# Designing a nanobody against thiol-disulphide oxidoreductase DCC

A glycine, the one residue with no side chain, sits in a surface loop of our target, thiol-disulphide oxidoreductase DCC from Alphaproteobacteria. That loop, a nearby strand and neighboring helices form the site for a nanobody.

Target sequence: MIQIYYDGKCGLCSKEIQHYKHIAPAGIFAWHDVATDPSPLMPLGVAQADALRRLHAKDSQDKMHIGVDAFIVIWRHLPRWHLLATFISIPGIRHVTNFAYARFADYRFKRLPHCQLS

Starting nanobody: QVQLVESGGGLVQAGGTLKLSCAASGSTYGINYMAWYRQAPGKQRELVASIFSDGKTYYADSVKGRFTISKDNAENTLYLRMNSLKPEDTAVYYCKANDKNGYSIDTYWGQGTQVTVSS

Modelled complex:
């Protein structure tokens, strides 16, 4: 089962995750709101601030993916969204997209009050 | 990668003390988290203690007050000092390390070292 660690208190992030939950096949994903309950992060060795800053996804082979790579893990299991995952996975595109996401994620992290709790 | 080699396990009587070591070698630059896990026969592997690169530590309730985790950053060696050992501490103890980069976290495990606590 693929484990998703997301910021449930971020309005934009929550809406996007709820959409994925709605369209995802049953039994593939476990969804963890780590803004509300960070306890699953302790055994993983992931600080809450890092998980609030960027999306984390642990795939079925126990590898943790961060940022755009975490979204790719989700998209590959969604109807029609796997085409987006394939396109973004092209190395040049993947690196540019991950850089852009990192700048957005850092900006969002600084502006949200709940991200400053730790 | 990273290679983890545990040592220091063995047979000890209840109430005894052991010190486990985990030597990390290879490309260790991105290691930000190390931990000790244990697995008793017929049970799932469980977290015993962990330490982040900033020195923050965690202990499972079953070992709190008896076990001490520490790390020698110069030698990249993780330690677990186990005092007041009980028969229920009998397990294979595994070293875990996280190697973090900007895209993913790679997890490495050691081979394990047997700890046996006799009555």
């Amino acid at each position: 089962m693929i484990q998703i660690y997301y910021d449930g208190k971020c309005g934009l992030c929550s809406k996007e995750i709820q959409h994925y939950k709605h369209i995802a096949p049953a039994g593939i994903f476990a969804w963890h709101d780590v803004a509300t309950d960070p306890s699953p992060l302790m055994p993983l060795g992931v600080a809450q601030a890092d998980a609030l800053r960027r999306l984390h996804a642990k795939d079925s082979q126990d590898k943790m993916h961060i940022g755009v790579d975490a979204f790719i893990v989700i998209w590959r299991h969604l109807p029609r969204w796997h085409l987006l995952a394939t396109f973004i996975s092209i190395p040049g595109i993947r690196h540019v997209t991950n850089f852009a996401y990192a700048r957005f994620a850092d900006y969002r992290f600084k502006r949200l009050p709940h991200c400053q709790l730790s | 990668q990273v290679q983890l080699v545990e040592s220091g396990g063995g047979l000890v009587q209840a109430g005894g003390t052991l010190k486990l070591s985990c030597a990390a070698s290879g490309s260790t630059y991105g290691i930000n988290y190390m931990a000790w896990y244990r697995q008793a026969p017929g049970k799932q592997r469980e977290l015993v203690a962990s330490i982040f690169s900033d020195g923050k530590t965690y202990y499972a309730d079953s070992v709190k007050g008896r076990f001490t985790i520490s790390k020698d950053n110069a030698e990249n060696t993780l330690y677990l000092r186990m005092n007041s050992l009980k028969p229920e501490d009998t397990a294979v103890y595994y070293c875990k390390a996280n190697d973090k980069n900007g895209y993913s976290i790679d997890t490495y495990w050691g081979q394990g070292t047997q700890v046996t606590v006799s009555s």

All structures and outcomes here are model predictions, and experiments might show something different. Numbering is sequential along each chain, without an antibody scheme. Residues belong to the binder unless marked as the target's.

Initially, Y33 and F52 cover that glycine, target G45, while CDR3 residues Y103 and I105 pair their backbones with target I66 and M64. Each step mutates the parent sequence, meaning the best design up to that point.

## Step 1: Y33F

Were the binder to take on Y33F, predicted binding would hardly change. This CDR1 residue loses its hydrogen bond to the backbone of target M42 but still covers target G45, so the hydroxyl seems dispensable. The parent sequence stays.

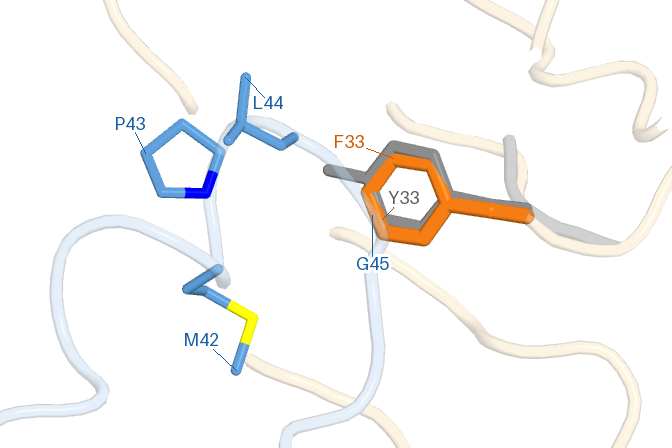
Y33F beside target M42 to G45, with the old side chain gray, the new one orange and target residues blue. The close-ups each come from a single predicted structure, whose polar contacts are dashed; the description keeps to bonds found in a majority of the models.

## Step 2: Y33F, K100L and G102D

The Y33F, K100L, G102D variant shows far poorer predicted binding and is dropped. In CDR3, K100 and G102 only grazed target I66, with K100 also near target D50. The variant has no reliable pose, so contacts cannot explain the loss.

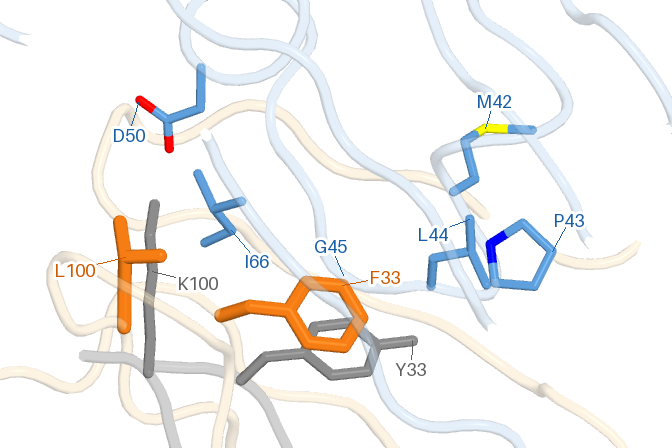
Y33F and K100L with target M42 to G45, D50 and I66.

## Step 3: Y33N and F52Y

The predicted verdict on Y33N with F52Y: much worse, and the model cannot place the binder convincingly. Both rings over the target's glycine loop change together, so neither mutation can be singled out. The parent sequence stands.

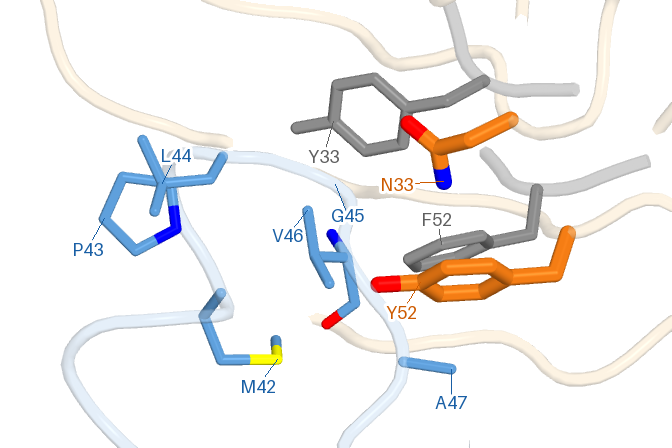
Y33N and F52Y at target M42 to A47.

## Step 4: G102N

With G102N, the binder would be expected to bind better. Where glycine merely brushed target I66, asparagine makes a backbone hydrogen bond to target N98, and Y103 gains contact with target R94. Replacing a flexible glycine may steady CDR3. This becomes the parent sequence.

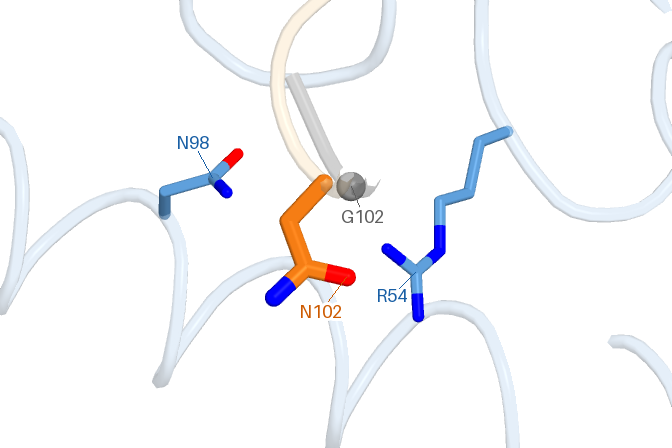
G102N with target R54 and N98.

## Step 5: S50D, N102H and I105A

The S50D, N102H, I105A variant shows much weaker predicted binding, lacks a credible pose and is discarded. It puts a charge near target M42, replaces the new asparagine and trims the side chain resting on target M64 and I66. Any of these could contribute.

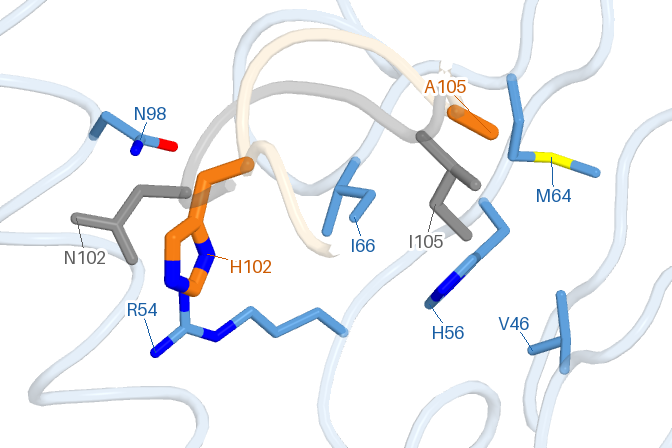
I105A and N102H, laid onto the earlier design's pose, with target V46, R54, H56, M64, I66 and N98.

## Step 6: Y103E

For Y103E, the computed verdict is worse binding, so tyrosine stays. Its ring lay against target D69, R94, H95 and N98. Glutamate keeps the backbone pairing and forms a salt bridge with target R94, but brings like charge close to target D69, and N102 loses its hydrogen bond. The salt bridge apparently cannot repay the repulsion and lost ring surface.

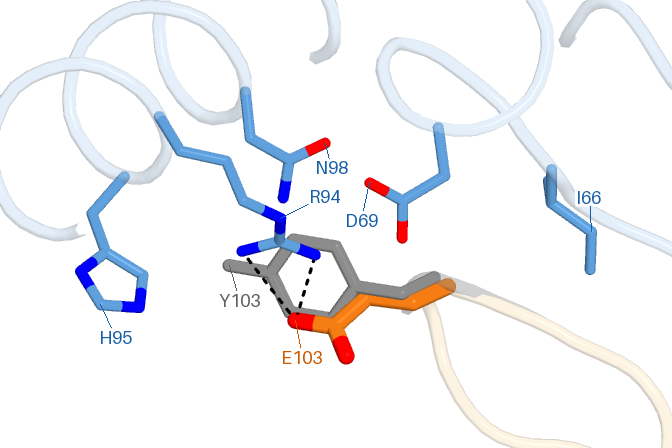
Y103E among target I66, D69, R94, H95 and N98.

## Step 7: D99E, K100M and N102D

Were the binder to adopt D99E, K100M and N102D, predicted binding would improve. Position 99 has no lasting contact either way. M100 gives up lysine's salt bridge to target D50 but stays against target I66, and D102 keeps the backbone bond to target N98. Y103 now reaches target V68, while framework Y37 loses its bond to target P43. All three mutations carry forward, with no way to divide the credit.

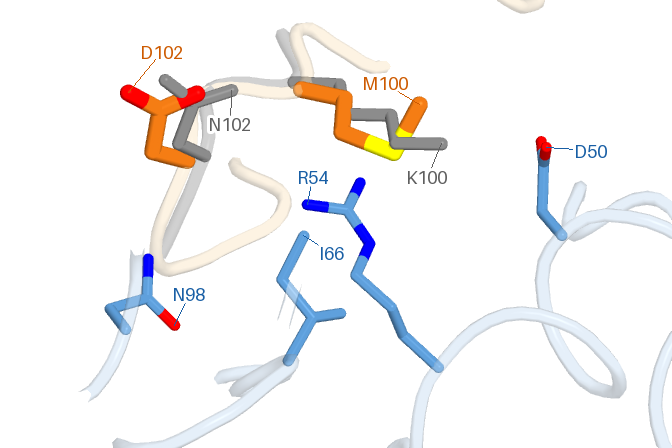
K100M and N102D with target D50, R54, I66 and N98.

## Step 8: G30S and D54N

The G30S, D54N variant shows better predicted binding and becomes the parent sequence. Neither position, in CDR1 and CDR2 respectively, contacts the target consistently before or after, so contacts leave the gain unexplained.

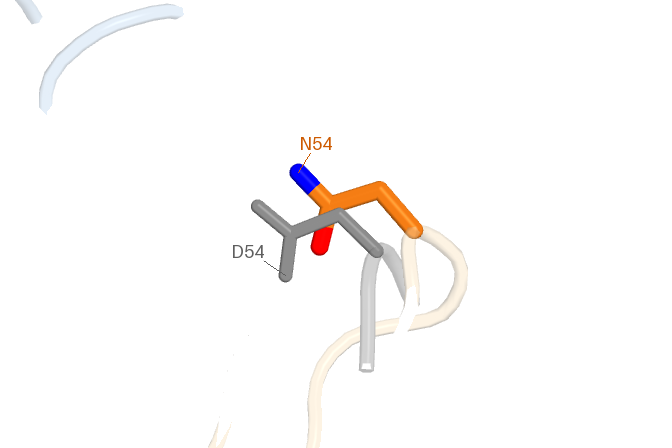
D54N, with no target residue close enough to draw.

## Step 9: N101D and I105R

The modelled verdict on N101D with I105R: much worse, with no trustworthy pose. N101 only skimmed target I66, whereas I105 nestled against target M64 and I66. Charge may suit this hydrophobic patch poorly, though the two effects cannot be separated. Neither mutation is kept.

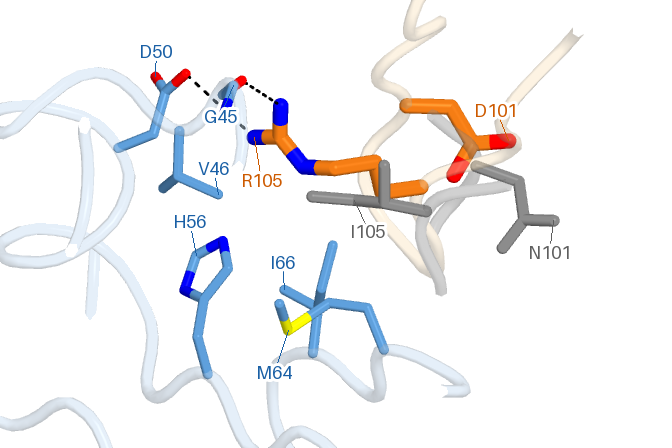
N101D and I105R near target G45, V46, D50, H56, M64 and I66.

## Step 10: I105F

Were I105F introduced alone, predicted binding would fall sharply. The ring keeps its hold on target M64 but trades target I66 for V46. Although D106 gains contact with target K63, F52 loses target A47, binder N98 loses target G45, and D102 loses target N98. The bulkier side chain probably shifts the interface, so isoleucine remains.

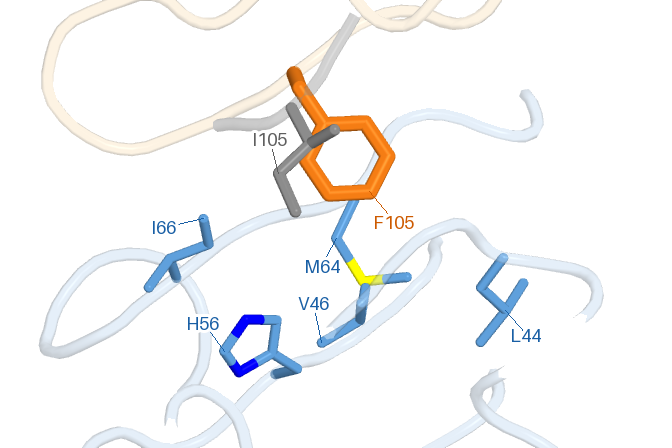
I105F among target L44, V46, H56, M64 and I66.

## Step 11: F52Y, N98Q and S104T

The F52Y, N98Q, S104T variant shows far poorer computed binding and is set aside. Y52 keeps the same contacts, and T104 settles against target K63 and H65. But where binder N98 bonded to the backbones of target L44 and G45, the longer glutamine reaches only L44. K96 also loses its bond to target P43, and L47 leaves target M42. A loosened grip on this segment is a plausible cause.

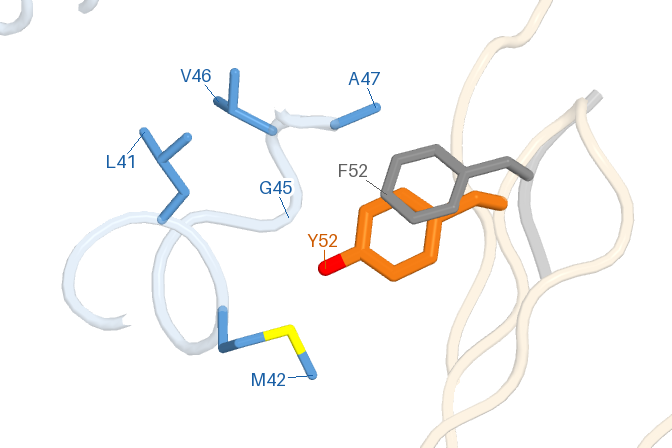
F52Y beside target L41, M42, G45, V46 and A47.

## Step 12: Y33L

The predicted verdict on Y33L: much worse, so it is rejected. Leucine still touches target G45, but K96 loses its bond to target P43. Since phenylalanine was tolerated, a flat ring probably fits over the glycine better than a branched chain.

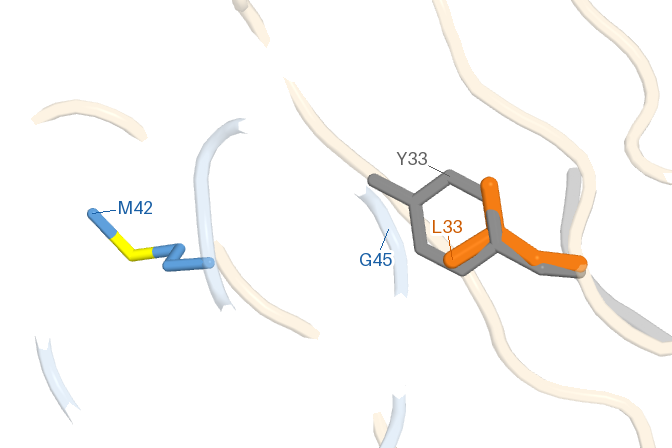
Y33L with target M42 and G45.

## Step 13: N32L, Y58R and Y103F

With N32L, Y58R and Y103F, the binder would be expected to bind far less well. Position 32 stays marginal to target D50, and R58 still meets target M42, though L47 no longer does. F103 keeps its ring contacts without the hydrogen bond to target H95. This step cannot assign the loss, and the parent sequence holds.

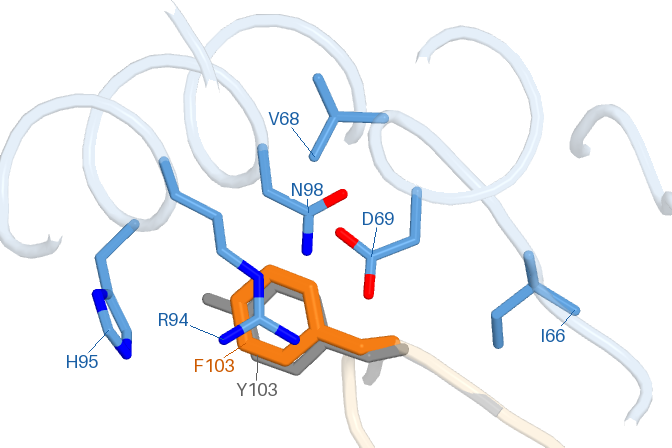
Y103F with target I66, V68, D69, R94, H95 and N98.

## Step 14: F52Y, Y103H and I105T

The F52Y, Y103H, I105T variant shows much poorer predicted binding and goes no further. Y52 keeps its contacts. H103 hydrogen-bonds to target D69 and R94 but leaves target V68 and H95, and T105 loses target I66. D102 gains a salt bridge to target R54, yet the new polar contacts seem not to offset the lost packing.

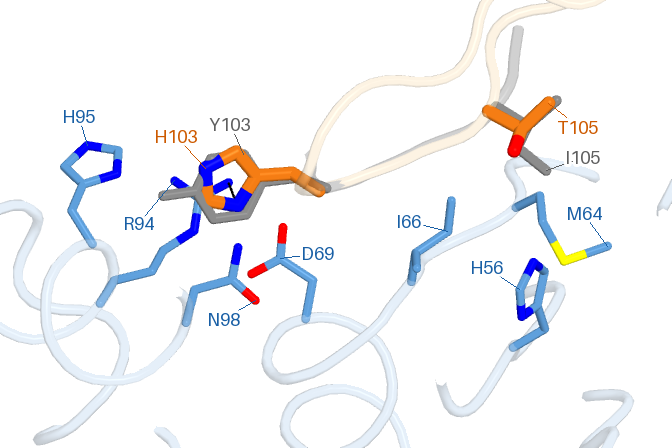
Y103H and I105T with target H56, M64, I66, D69, R94, H95 and N98.

## Step 15: K96R, Y103D and S104V

The computed verdict on K96R, Y103D and S104V: much worse, with no dependable pose. The set replaces the lysine bonded to target P43, the ring near target D69 and a serine skirting the target strand. Aspartate may repeat glutamate's trouble at 103, but its effect is not isolated. None is retained.

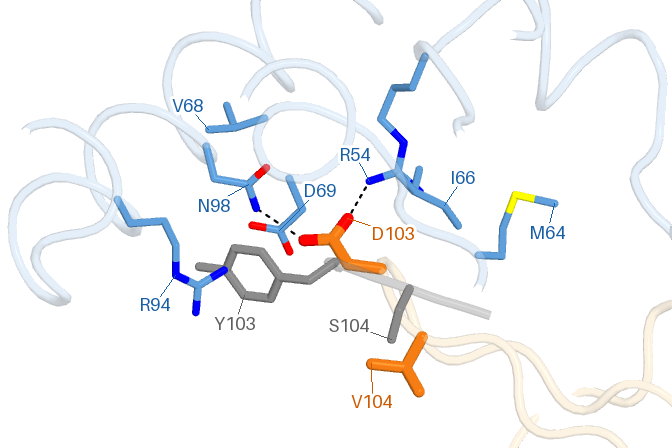
Y103D and S104V with target R54, M64, I66, V68, D69, R94 and N98.

## Step 16: N98D

Were the binder to take on N98D, predicted binding would drop steeply. Its bonds to target L44 and G45 vanish, as does K96's bond to target P43. Asparagine's amide can donate hydrogen bonds to backbone carbonyls and a carboxylate cannot, which likely explains the loss. Asparagine stays.

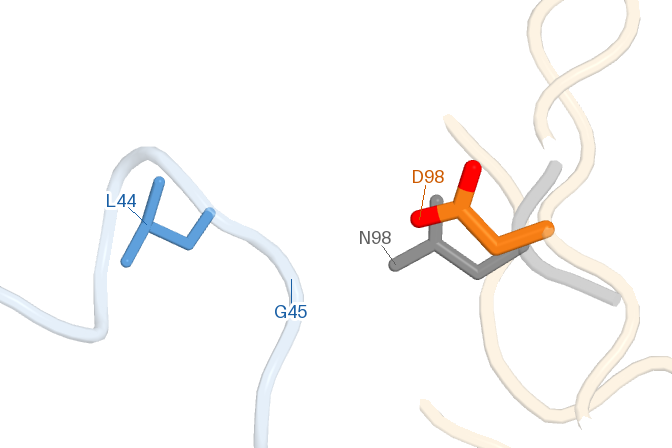
Binder N98D beside target L44 and G45.

## Step 17: Y58W and D102G

The Y58W, D102G variant shows poorer predicted binding and is not kept. W58 still contacts target M42, and G102 still makes the backbone bond to target N98. Added bulk or flexibility could be responsible, but the contacts do not tell us.

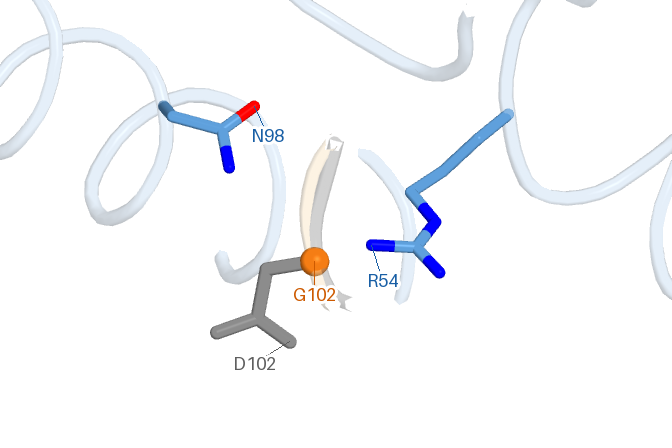
D102G with target R54 and N98.

## Step 18: Y103F

The predicted verdict on Y103F alone: essentially steady, so the parent sequence stands. The bond to target H95 disappears while the ring contacts and backbone pairing persist. The ring thus seems to be what matters, and the loss in step 13 probably involves N32L or Y58R.

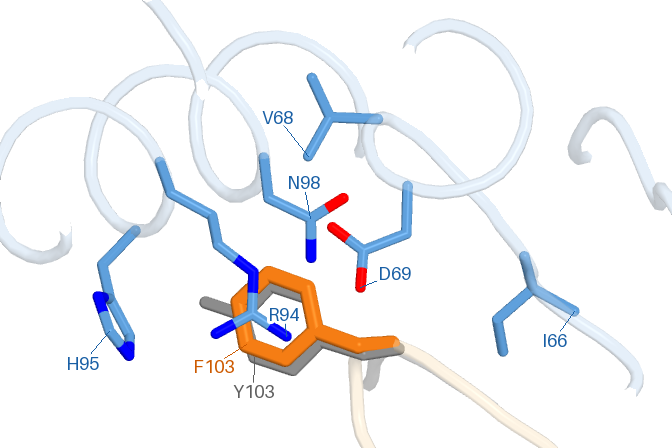
Y103F among target I66, V68, D69, R94, H95 and N98.

## What this target wants

The best design comes from step 8 and carries G30S, D54N, D99E, K100M and G102D. It is predicted to bind far better than the start, with a confidently modelled interface.

Final nanobody: QVQLVESGGGLVQAGGTLKLSCAASGSTYSINYMAWYRQAPGKQRELVASIFSNGKTYYADSVKGRFTISKDNAENTLYLRMNSLKPEDTAVYYCKANEMNDYSIDTYWGQGTQVTVSS

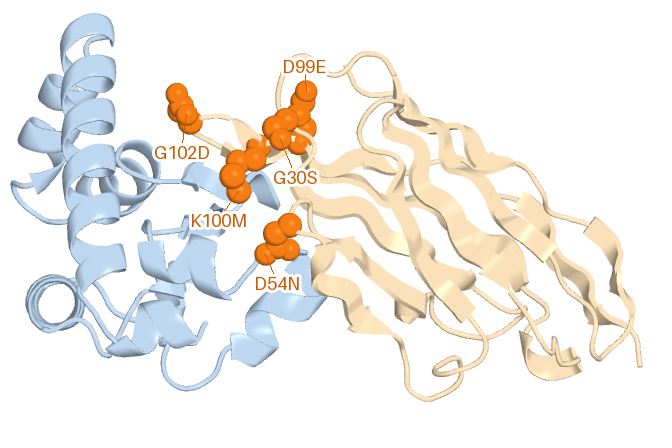
The final complex, target pale blue and binder pale orange, with side chains that differ from the start as orange spheres.

Along target M42 to A47, the predictions favor an aromatic ring at 33 over the glycine, with K96 and binder N98 donating hydrogen bonds to the backbone. L47, F52 and Y58 complete this face, though none is tested alone.

At the target strand and adjoining helices, they favor backbone pairing through 103 and 105, with tyrosine or phenylalanine at 103 and isoleucine at 105 against target M64 and I66. Asparagine is preferred to glycine at 102, and aspartate there serves in combination with E99 and M100.

The predictions argue against leucine at 33, a bulky ring at 105, acidic side chains at 98 or 103, and trading close packing for new polar contacts.